Recognition of RsfS by an antibody Fv

The target is the ribosomal silencing factor RsfS from Planctomycetota, possibly one domain of the full protein. The site spans a face of strands, the neighboring loops and an adjoining helical stretch, and it mixes hydrophobic side chains with acidic ones.

Target sequence: MAERQQASRELACLAAQSCADLKGKDTLVLDMTPVTPIVDFFVITTATSGRQMRAIAEEVEQLMKKRGSRPRVGVEGRQSETWILQDYGDIVLHVFSREGRELYDLEHLWGDATVTDWQPIAKKLAETAQ

Starting Fv: VH: QVQLQQSGAELVKPGASVKISCKASGYGNDYPFRNWVKQRPGKGLEWIGQIIPALNIINYNGKFKGKATLTADKSSSTAYMQFSSLTSEDSAVYFCARDEEDPFRGMAYWGQGTTLTVSS VL: DIQMTQTTSSLSASLGDRVSISCRASQDIRNYLNWYQQKPDGTVKLLIHYASKLQSGVPSRFSGSGFGTDYSLTITNLEQEDIATYFCQQGRRLPLTFGAGTKLEIK

Backbone model:
């Protein structure tokens, strides 16, 4: 359990890095394990256009498939300009417009969720993959 | 295509609890929000809250926190709304409604409504 | 909460007429405004999303316009089937809120 959650956390942090690499803003990784048994992590980012939203979603999907062996198990809003959701089982990606981020303030809806400091973790993982 | 079928009318006493169901069928999935809307006779529409059935993501209208409880059963594509401590002010028609793929595009699919009558 | 105001509670018009229904938000909703039709039998249908985008299957005689806080729904060539109550709804912020509705009757 703890080892599975560590692997899930590390993959979520890599997904957050992919969001940031594609210029997603205000990228967060929320640990949902205190809140629900259904999902371990939310990865949340903000994009400025539908084109950017779809690019981020596609990049994360390839990461999850190739590095995480996690096929996408669900998707919503594929052509949305406000909210794309991609479910990978233990990890769910949320790509919002600014307006969507403000409407669905996910990081504040669950007071028991904890924010993961994803940047150091992603940096360390990139260094060891060399 | 997507059809929302709600449970039948309810006649209950004050103080009771009731659970209204909303089953989705046809082409669709459980990631769109399932919304609940109240309409008292001759009145407008009030949004109660919404749930993403696949993820159990729930948003409530603060006016209905503590009165309504939203749940879902992904295996049957059914969302539920439960009321507790019913009063005559809860007598209304309750709709479930679902967006298509984008919650900003409004609620594209509506159930037929469930009439709740709270009478002593 | 964002208040949605439809100041006209009912309208009477003749077949073939053009009518407009107004909706005002208490703050800028950036065109996140939807219009619904509720028939006398209680059934509800989404007509317009994002202020002006017509839903698939809705007749082109329906149109929406507006921006900021002021929006309207226009029906041209009014038909008998348009007897209904029309609600606006904002999707900019939770809680989602509706106008009180405008009932359209045919003379």
């Amino acid at each position: 359990m703890a080892e599975r959650q560590q692997a899930s956390r590390e993959l979520a942090c890599l997904a957050a890095q992919s969001c940031a690499d594609l210029k997603g803003k205000d990228t967060l990784v929320l640990d949902m394990t205190p809140v629900t048994p259904i999902v371990d992590f939310f990865v949340i980012t903000t994009a400025t256009s539908g084109r950017q939203m779809r690019a981020i979603a596609e990049e994360v999907e390839q990461l999850m498939k190739k590095r995480g062996s996690r096929p996408r198990v669900g998707v919503e809003g594929r052509q949305s300009e406000t909210w794309i959701l991609q479910d990978y089982g233990d990890i769910v990606l949320h790509v919002f417009s600014r307006e969507g981020r403000e409407l669905y303030d996910l990081e504040h809806l669950w007071g028991d969720a904890t924010v993961t400091d994803w940047q150091p973790i992603a940096k360390k993982l990139a260094e060891t993959a060399q | 295509q997507v059809q929302l079928q709600q449970s039948g009318a309810e006649l209950v006493k004050p103080g009771a609890s009731v659970k209204i169901s909303c089953k989705a069928s046809g082409y669709g999935n459980d990631y769109p929000f399932r919304n609940w809307v109240k309409q008292r006779p001759g009145k407008g529409l009030e949004w109660i809250g919404q749930i993403i059935p696949a993820l159990n993501i729930i948003n409530y209208n603060g006016k209905f926190k503590g009165k309504a409880t939203l749940t879902a059963d992904k295996s049957s594509s059914t969302a539920y709304m439960q009321f507790s401590s019913l009063t005559s002010e809860d007598s209304a028609v309750y709709f479930c409604a679902r967006d298509e793929e984008d919650p900003f595009r409004g609620m594209a699919y509506w159930g037929q409504g469930t009439t709740l009558t709270v009478s002593s | 909460d964002i208040q949605m105001t439809q100041t006209t509670s009912s309208l009477s018009a003749s077949l073939g007429d053009r009518v407009s229904i107004s909706c005002r938000a208490s703050q800028d909703i950036r065109n996140y405004l939807n219009w619904y039709q509720q028939k006398p039998d209680g059934t509800v249908k989404l007509l317009i999303h994002y202020a002006s985008k017509l839903q698939s299957g809705v007749p082109s005689r329906f149109s929406g316009s507006g921006f900021g806080t002021d929006y309207s729904l226009t029906i041209t060539n009014l038909e008998q089937e348009d007897i209904a109550t029309y609600f606006c709804q904002q999707g900019r912020r939770l809680p989602l809120t509706f106008g009180a509705g405008t009932k359209l009757e045919i003379k």

Every structure and binding outcome here comes from computation, not experiment. Binder residues are marked HC (heavy chain) or LC (light chain), and unmarked residues belong to the target. Numbering runs sequentially along each chain, without an antibody numbering scheme. Each candidate is made from, and compared with, the best design so far.

Candidate 1. Note on HC N56F with LC G91N: predicted binding stays about level. In CDR-H2, HC Asn56 only grazes Ile38 and Trp110, whereas the phenylalanine rests against Thr36 and Ile38. LC position 91 remains at the fringe of Leu103. Elsewhere, HC Phe33 loses Tyr104, while an unfavorable approach of HC Asp99 to Glu76 disappears. Gains and losses may cancel, and the starting design stands.

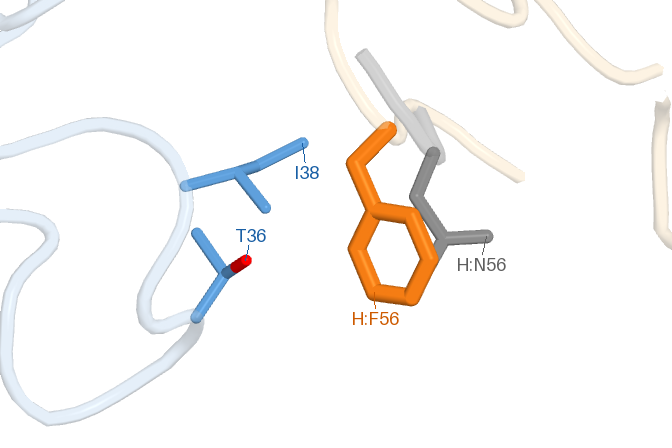
HC N56F beside Thr36 and Ile38, with the old side chain gray, the new one orange and target residues blue. Each close-up shows one of several predicted models, with close polar atoms joined by dashes; some don't hold up in repeat predictions, and the text doesn't count them.

Candidate 2. As a result of HC P32T and HC N56G, affinity is predicted to rise. In CDR-H1, threonine lies against Glu76 as proline did, and HC Gly56 merely brushes Thr36 and Ile38. The like charges of HC Asp99 and Glu76 are no longer close, but that also happens in candidate 1, so the contacts do not clearly explain the gain. Both substitutions are carried forward.

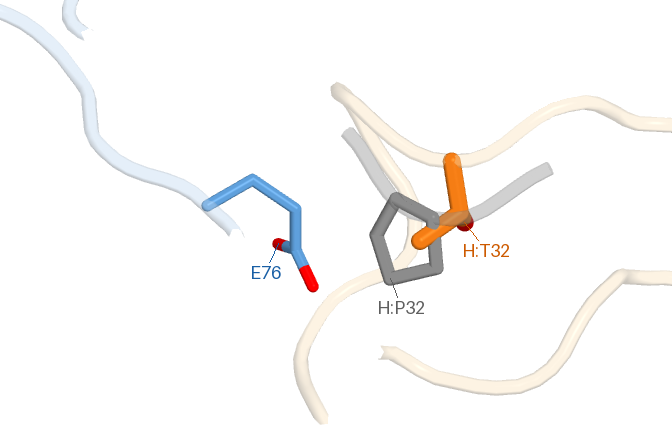
HC P32T next to Glu76.

Candidate 3. If HC D99S, HC F104L and LC L94V were made, binding would probably be compromised. In CDR-H3, HC Phe104 fits against Thr82, Gly100, Leu103 and Tyr104. Leucine keeps Thr82 and Leu103 and reaches Glu99, but gives up the others. HC Ser99 has no steady partner, and LC Val94 exchanges Leu109 for Tyr104 and a main-chain hydrogen bond with Leu103. The loss of the broad aromatic ring is a plausible cause.

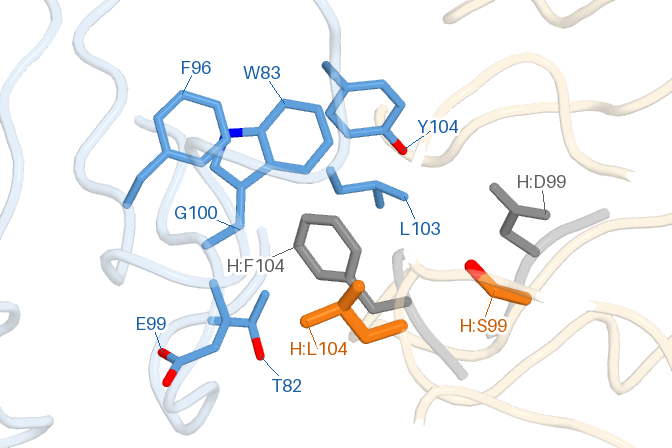
HC F104L and HC D99S, with Thr82, Gly100, Leu103 and Tyr104 among the target residues shown.

Candidate 4. Note on HC F104R with LC L94P: predicted binding drops sharply. Arginine only skims Leu103 where the phenyl ring was well seated, while LC Pro94 retains the contact with Leu109. HC Thr32 also leaves Glu76, and HC Asp102 loses its hydrogen bond to Thr82. Together with candidate 3, this suggests that the patch prefers a flat, nonpolar ring, although both candidates also alter LC position 94.

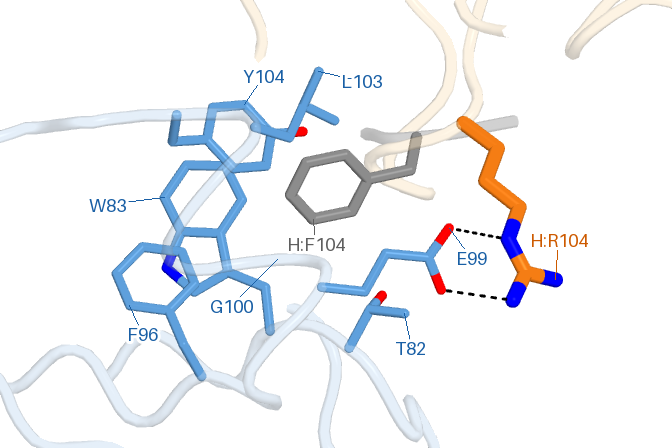
HC F104R near Thr82, Gly100, Leu103 and Tyr104.

Candidate 5. As a result of HC Y31R and LC R92I, much affinity is predicted to be lost. HC Tyr31 lies across Gly74, Glu76, Leu85 and Asp87 and hydrogen-bonds to Asp87, while LC Arg92 is only marginally engaged with Glu102 and Leu103. The candidate cannot be placed reliably on the target, so its contacts are unknown. Arginine might seem suited to the acidic neighbors, but it may be a poor replacement for a ring lying on the strands.

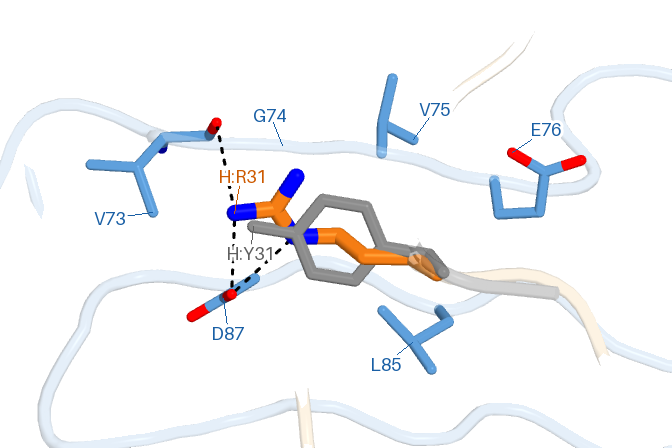
HC Y31R with Gly74, Glu76, Leu85 and Asp87.

Candidate 6. If HC F33W, LC Y32K and LC G91S were made, binding would probably be improved. HC Phe33 contacts Trp83 alone; tryptophan spans Trp83 and Tyr104 and hydrogen-bonds to the latter, as its larger ring and indole NH allow. LC Lys32 replaces tyrosine's contact on Leu103 with a salt bridge to Glu99. LC Ser91 stays peripheral, and HC Pro103 gains Thr82. The indole and the charge pair may both contribute, and all three substitutions are kept.

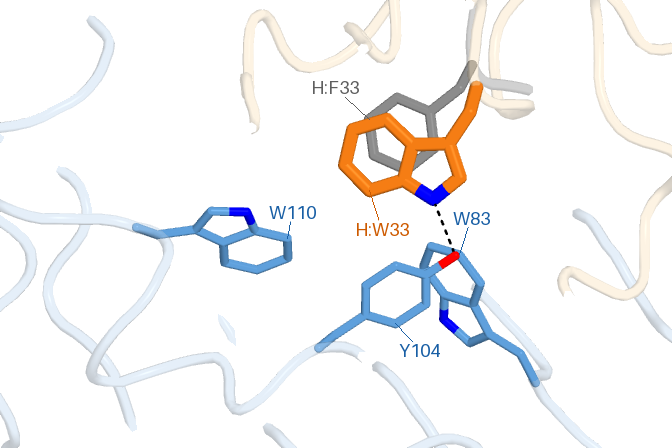
HC F33W among Trp83, Tyr104 and Trp110.

Candidate 7. Note on HC T32V with HC E101N: predicted binding goes up. HC Glu101 touches Gly77 but holds its negative charge close to Glu76. The neutral asparagine settles against Glu76 itself. Valine, similar in shape to threonine, preserves the contact of HC position 32 with that same glutamate. Relief of repulsion is the likeliest explanation, though it is not tested alone. This becomes the best design so far.

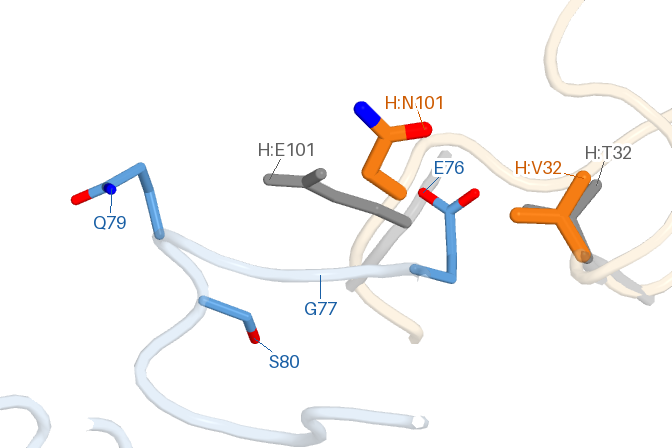
HC E101N and HC T32V around Glu76 and Gly77.

Candidate 8. As a result of HC V32L, LC S91D and LC R92N, affinity is expected to fall. The longer HC Leu32 meets Trp83 instead of Glu76, and HC Trp33 shifts from Trp83 and Tyr104 to Trp110. HC Tyr31 also loses Glu76. LC Asn92 cannot sustain the salt bridge that arginine makes with Glu102 in the best design so far, and LC Asp91 finds no lasting contact. New CDR-H2 contacts with Phe42 and Thr36 apparently do not compensate.

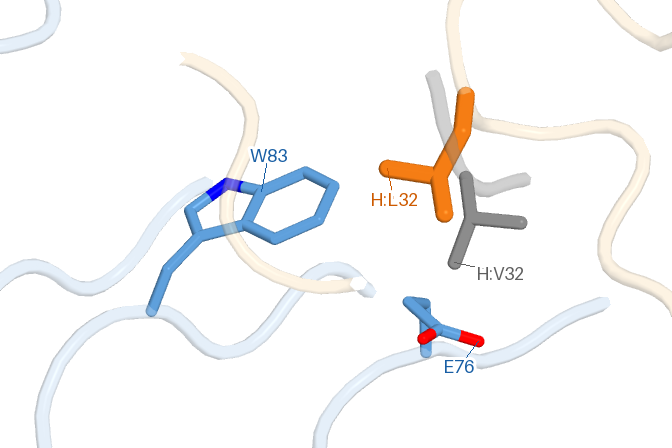
HC V32L with Glu76 and Trp83.

Candidate 9. If HC W33L and HC P103D were made, binding would probably be severely compromised. Leucine scarcely reaches Tyr104 and cannot offer the indole's hydrogen bond. HC Pro103 nestles among Thr82, Trp83, Leu103 and Tyr104, whereas aspartate makes no steady contact, as might be expected of a charge in largely nonpolar surroundings. HC Phe104 picks up Trp83 and Tyr104, but this seems insufficient to replace the two residues that covered them.

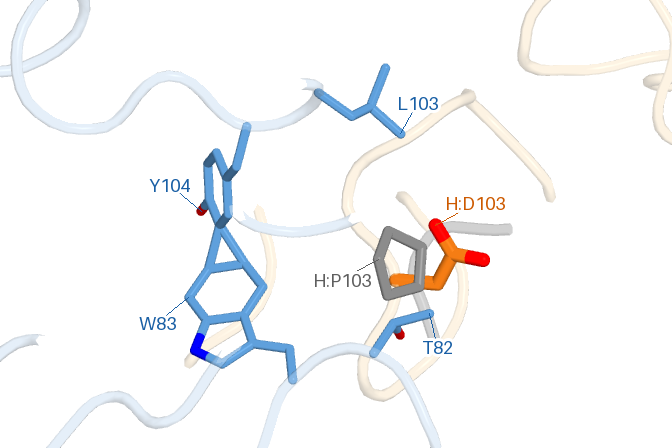
HC P103D amid Thr82, Trp83, Leu103 and Tyr104.

Candidate 10. Note on HC L55M, HC I57V and HC N101L: predicted binding goes down steeply. Methionine keeps leucine's main-chain hydrogen bond to Thr36 and its contact with Val92, adding Phe42, Leu85 and His94. HC Val57 adds Trp110 to Phe42, and HC Leu101 extends from Glu76 to Trp83 and Leu85. HC Ile52, however, loses Trp83. The contacts leave so large a decline unexplained; touching more of the target need not mean fitting it better.

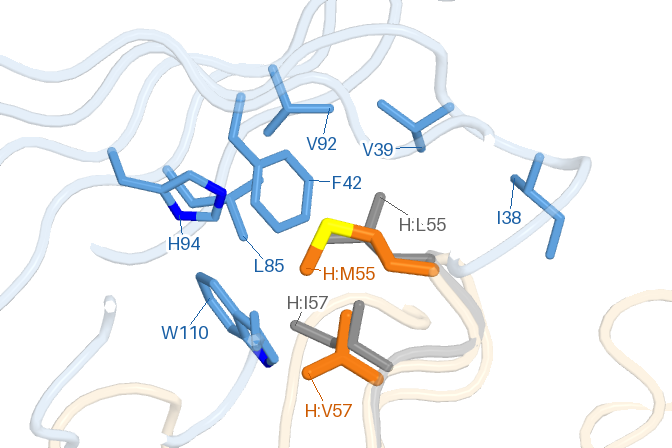
HC L55M and HC I57V near Phe42, Leu85, Val92, His94 and Trp110.

Candidate 11. As a result of HC Y31N and LC S91E, a large loss of affinity is predicted. The short asparagine retains only Glu76, surrendering Gly74, Leu85 and the hydrogen bond to Asp87. LC Glu91 still just grazes Leu103, but brings negative charge toward an acidic helix. HC Val32, HC Asp102 and HC Pro103 each lose a contact too. As in candidate 5, removal of the tyrosine is a likely contributor.

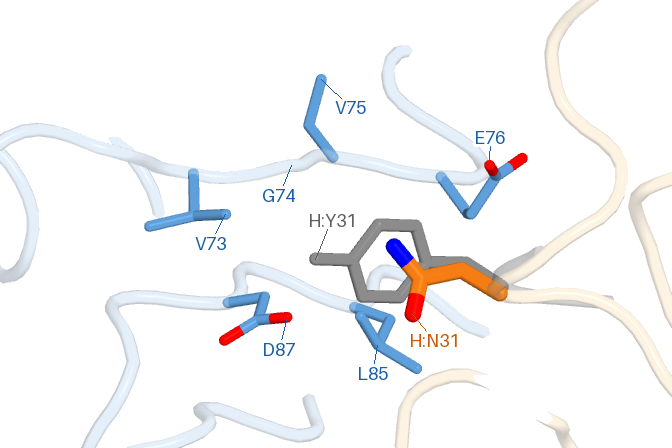
HC Y31N with Gly74, Glu76, Leu85 and Asp87.

Candidate 12. If HC V32Y, LC R30L and LC R92L were made, binding would probably be much weaker. Tyrosine touches Glu76 as valine does, with no new partner for its extra bulk. The leucines abolish the salt bridges from LC Arg30 to Glu99 and from LC Arg92 to Glu102, leaving only glancing contacts. The simplest inference is that this acidic helix needs positive partners.

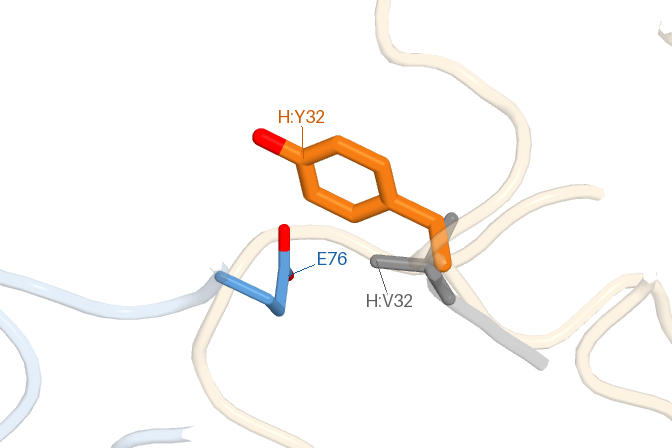
HC V32Y beside Glu76.

Candidate 13. Note on HC Y31Q, HC L55F and LC R93K: predicted binding falls far. Glutamine preserves the Glu76 contact and the hydrogen bond to Asp87, but leaves Gly74 and Leu85. HC Phe55 reaches Leu85 and Asp87 as well as Val92, while losing the main-chain bond to Thr36. LC position 93 is peripheral with either side chain. The hydrogen bond at HC position 31 may be insufficient without the ring, though HC Phe55 could share the responsibility.

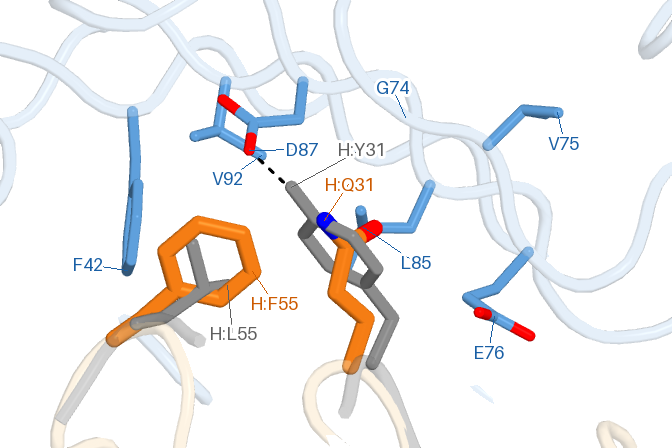
HC L55F and HC Y31Q near Gly74, Glu76, Leu85, Asp87 and Val92.

Candidate 14. As a result of HC G56Y and HC D102E, modelled affinity declines. HC Asp102 hydrogen-bonds to both Ser80 and Thr82; glutamate, one methylene longer, holds only Ser80. HC Tyr56 gains a firmer contact with Ile38, but its neighbor HC Leu55 loses the bond to Thr36, and HC Asn101 leaves Glu76. Since a ring at HC position 56 is tolerated in candidate 1, the longer acid is the more likely cause.

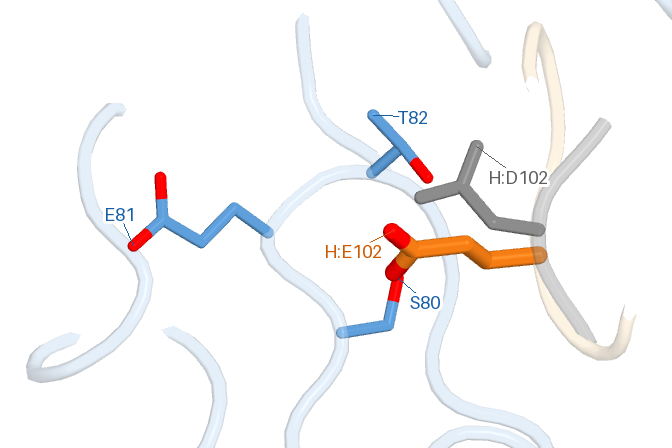
HC D102E alongside Ser80, Glu81 and Thr82.

Candidate 15. If HC I52F, HC L55D and HC N101G were made, binding would probably be greatly impaired. The original side chains rest on Trp83, Val92 and Glu76, respectively, and no trustworthy arrangement of the complex emerges without them. Aspartate would put a charge against a hydrophobic strand surface, phenylalanine might crowd Trp83, and glycine would loosen CDR-H3. These remain conjectures.

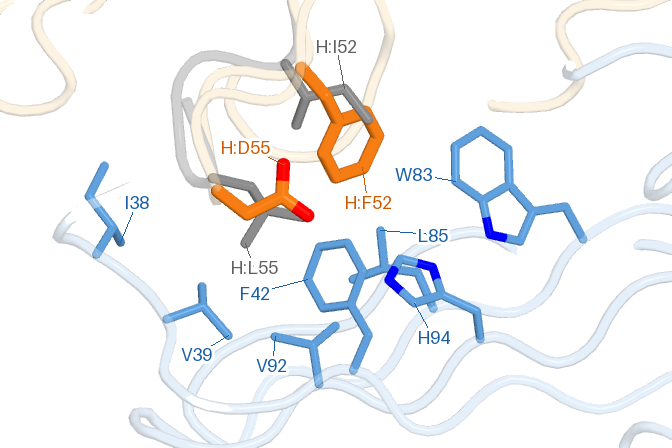
HC L55D and HC I52F, overlaid on the earlier design's pose, near Phe42, Trp83, Leu85 and Val92.

Candidate 16. Note on HC W33P with HC L55W: predicted binding goes down markedly. Proline forfeits the packing on Trp83 and Tyr104 along with the hydrogen bond. HC Trp55 keeps Thr36 and Val92 and spreads onto Ile38, Val39 and Phe42, but HC Ile52 leaves Trp83 and LC Lys32 loses its salt bridge. As in candidate 9, contacts gained elsewhere do not appear to make up for a missing aromatic residue at HC position 33.

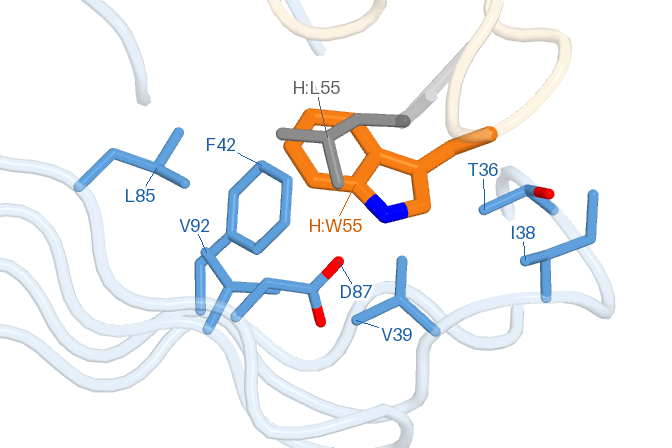
HC L55W against Thr36, Ile38, Val39, Phe42 and Val92.

Candidate 17. As a result of LC R30Y and LC L94H, some affinity is predicted to be lost. Tyrosine makes no stable contact where arginine paired with Glu99. Histidine keeps leucine's contact with Leu103, hydrogen-bonds to its backbone and adds Tyr104. The broken salt bridge therefore seems the more probable cause, in agreement with candidate 12.

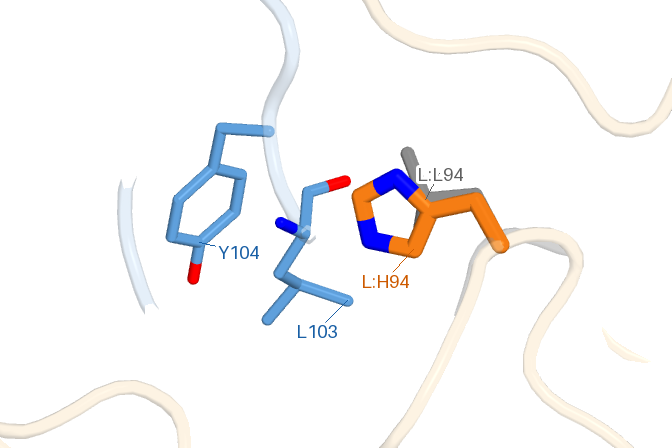
LC L94H with Leu103 and Tyr104.

The best design overall is candidate 7, which has a confidently modelled interface and is predicted to bind far better than the starting Fv. Relative to the start, it carries HC P32V, F33W, N56G and E101N, and LC Y32K and G91S.

Final Fv: VH: QVQLQQSGAELVKPGASVKISCKASGYGNDYVWRNWVKQRPGKGLEWIGQIIPALGIINYNGKFKGKATLTADKSSSTAYMQFSSLTSEDSAVYFCARDENDPFRGMAYWGQGTTLTVSS VL: DIQMTQTTSSLSASLGDRVSISCRASQDIRNKLNWYQQKPDGTVKLLIHYASKLQSGVPSRFSGSGFGTDYSLTITNLEQEDIATYFCQQSRRLPLTFGAGTKLEIK

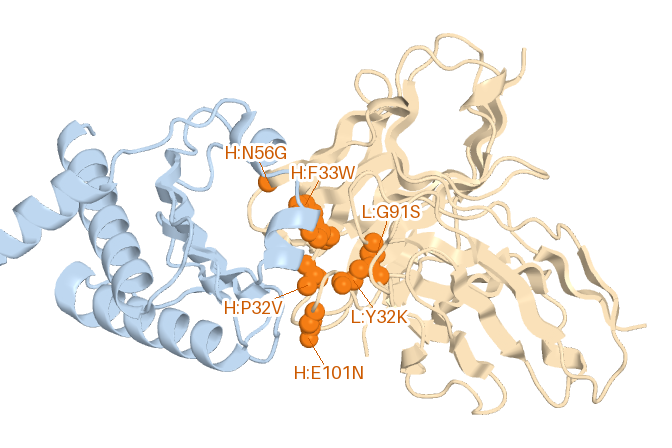
The whole final complex, with the target pale blue, the binder pale orange and side chains that differ from the start as orange spheres.

Because the substitutions come in groups, the preferences of single positions are inferred. The predictions favor a nonpolar center, with tryptophan at HC 33 on Trp83 and Tyr104, proline at HC 103 beside it, and phenylalanine at HC 104 over Gly100 and Leu103. On the strands, they favor tyrosine at HC 31, supplying both a ring and a hydrogen bond to Asp87, and aliphatic residues at HC 52, 55 and 57 against Trp83, Val92 and Phe42.

Around this center, the predictions favor positive side chains at LC 30, 32 and 92 for Glu99 and Glu102, and a short aspartate at HC 102 for Ser80 and Thr82. Near Glu76, they favor a compact residue at HC 32 and neutral asparagine at HC 101. They disfavor acids near Glu76 or at LC 91, charges in the nonpolar center, removal of the aromatic anchors or salt bridges, and extra bulk at HC 32 or 55, even when it touches more of the target.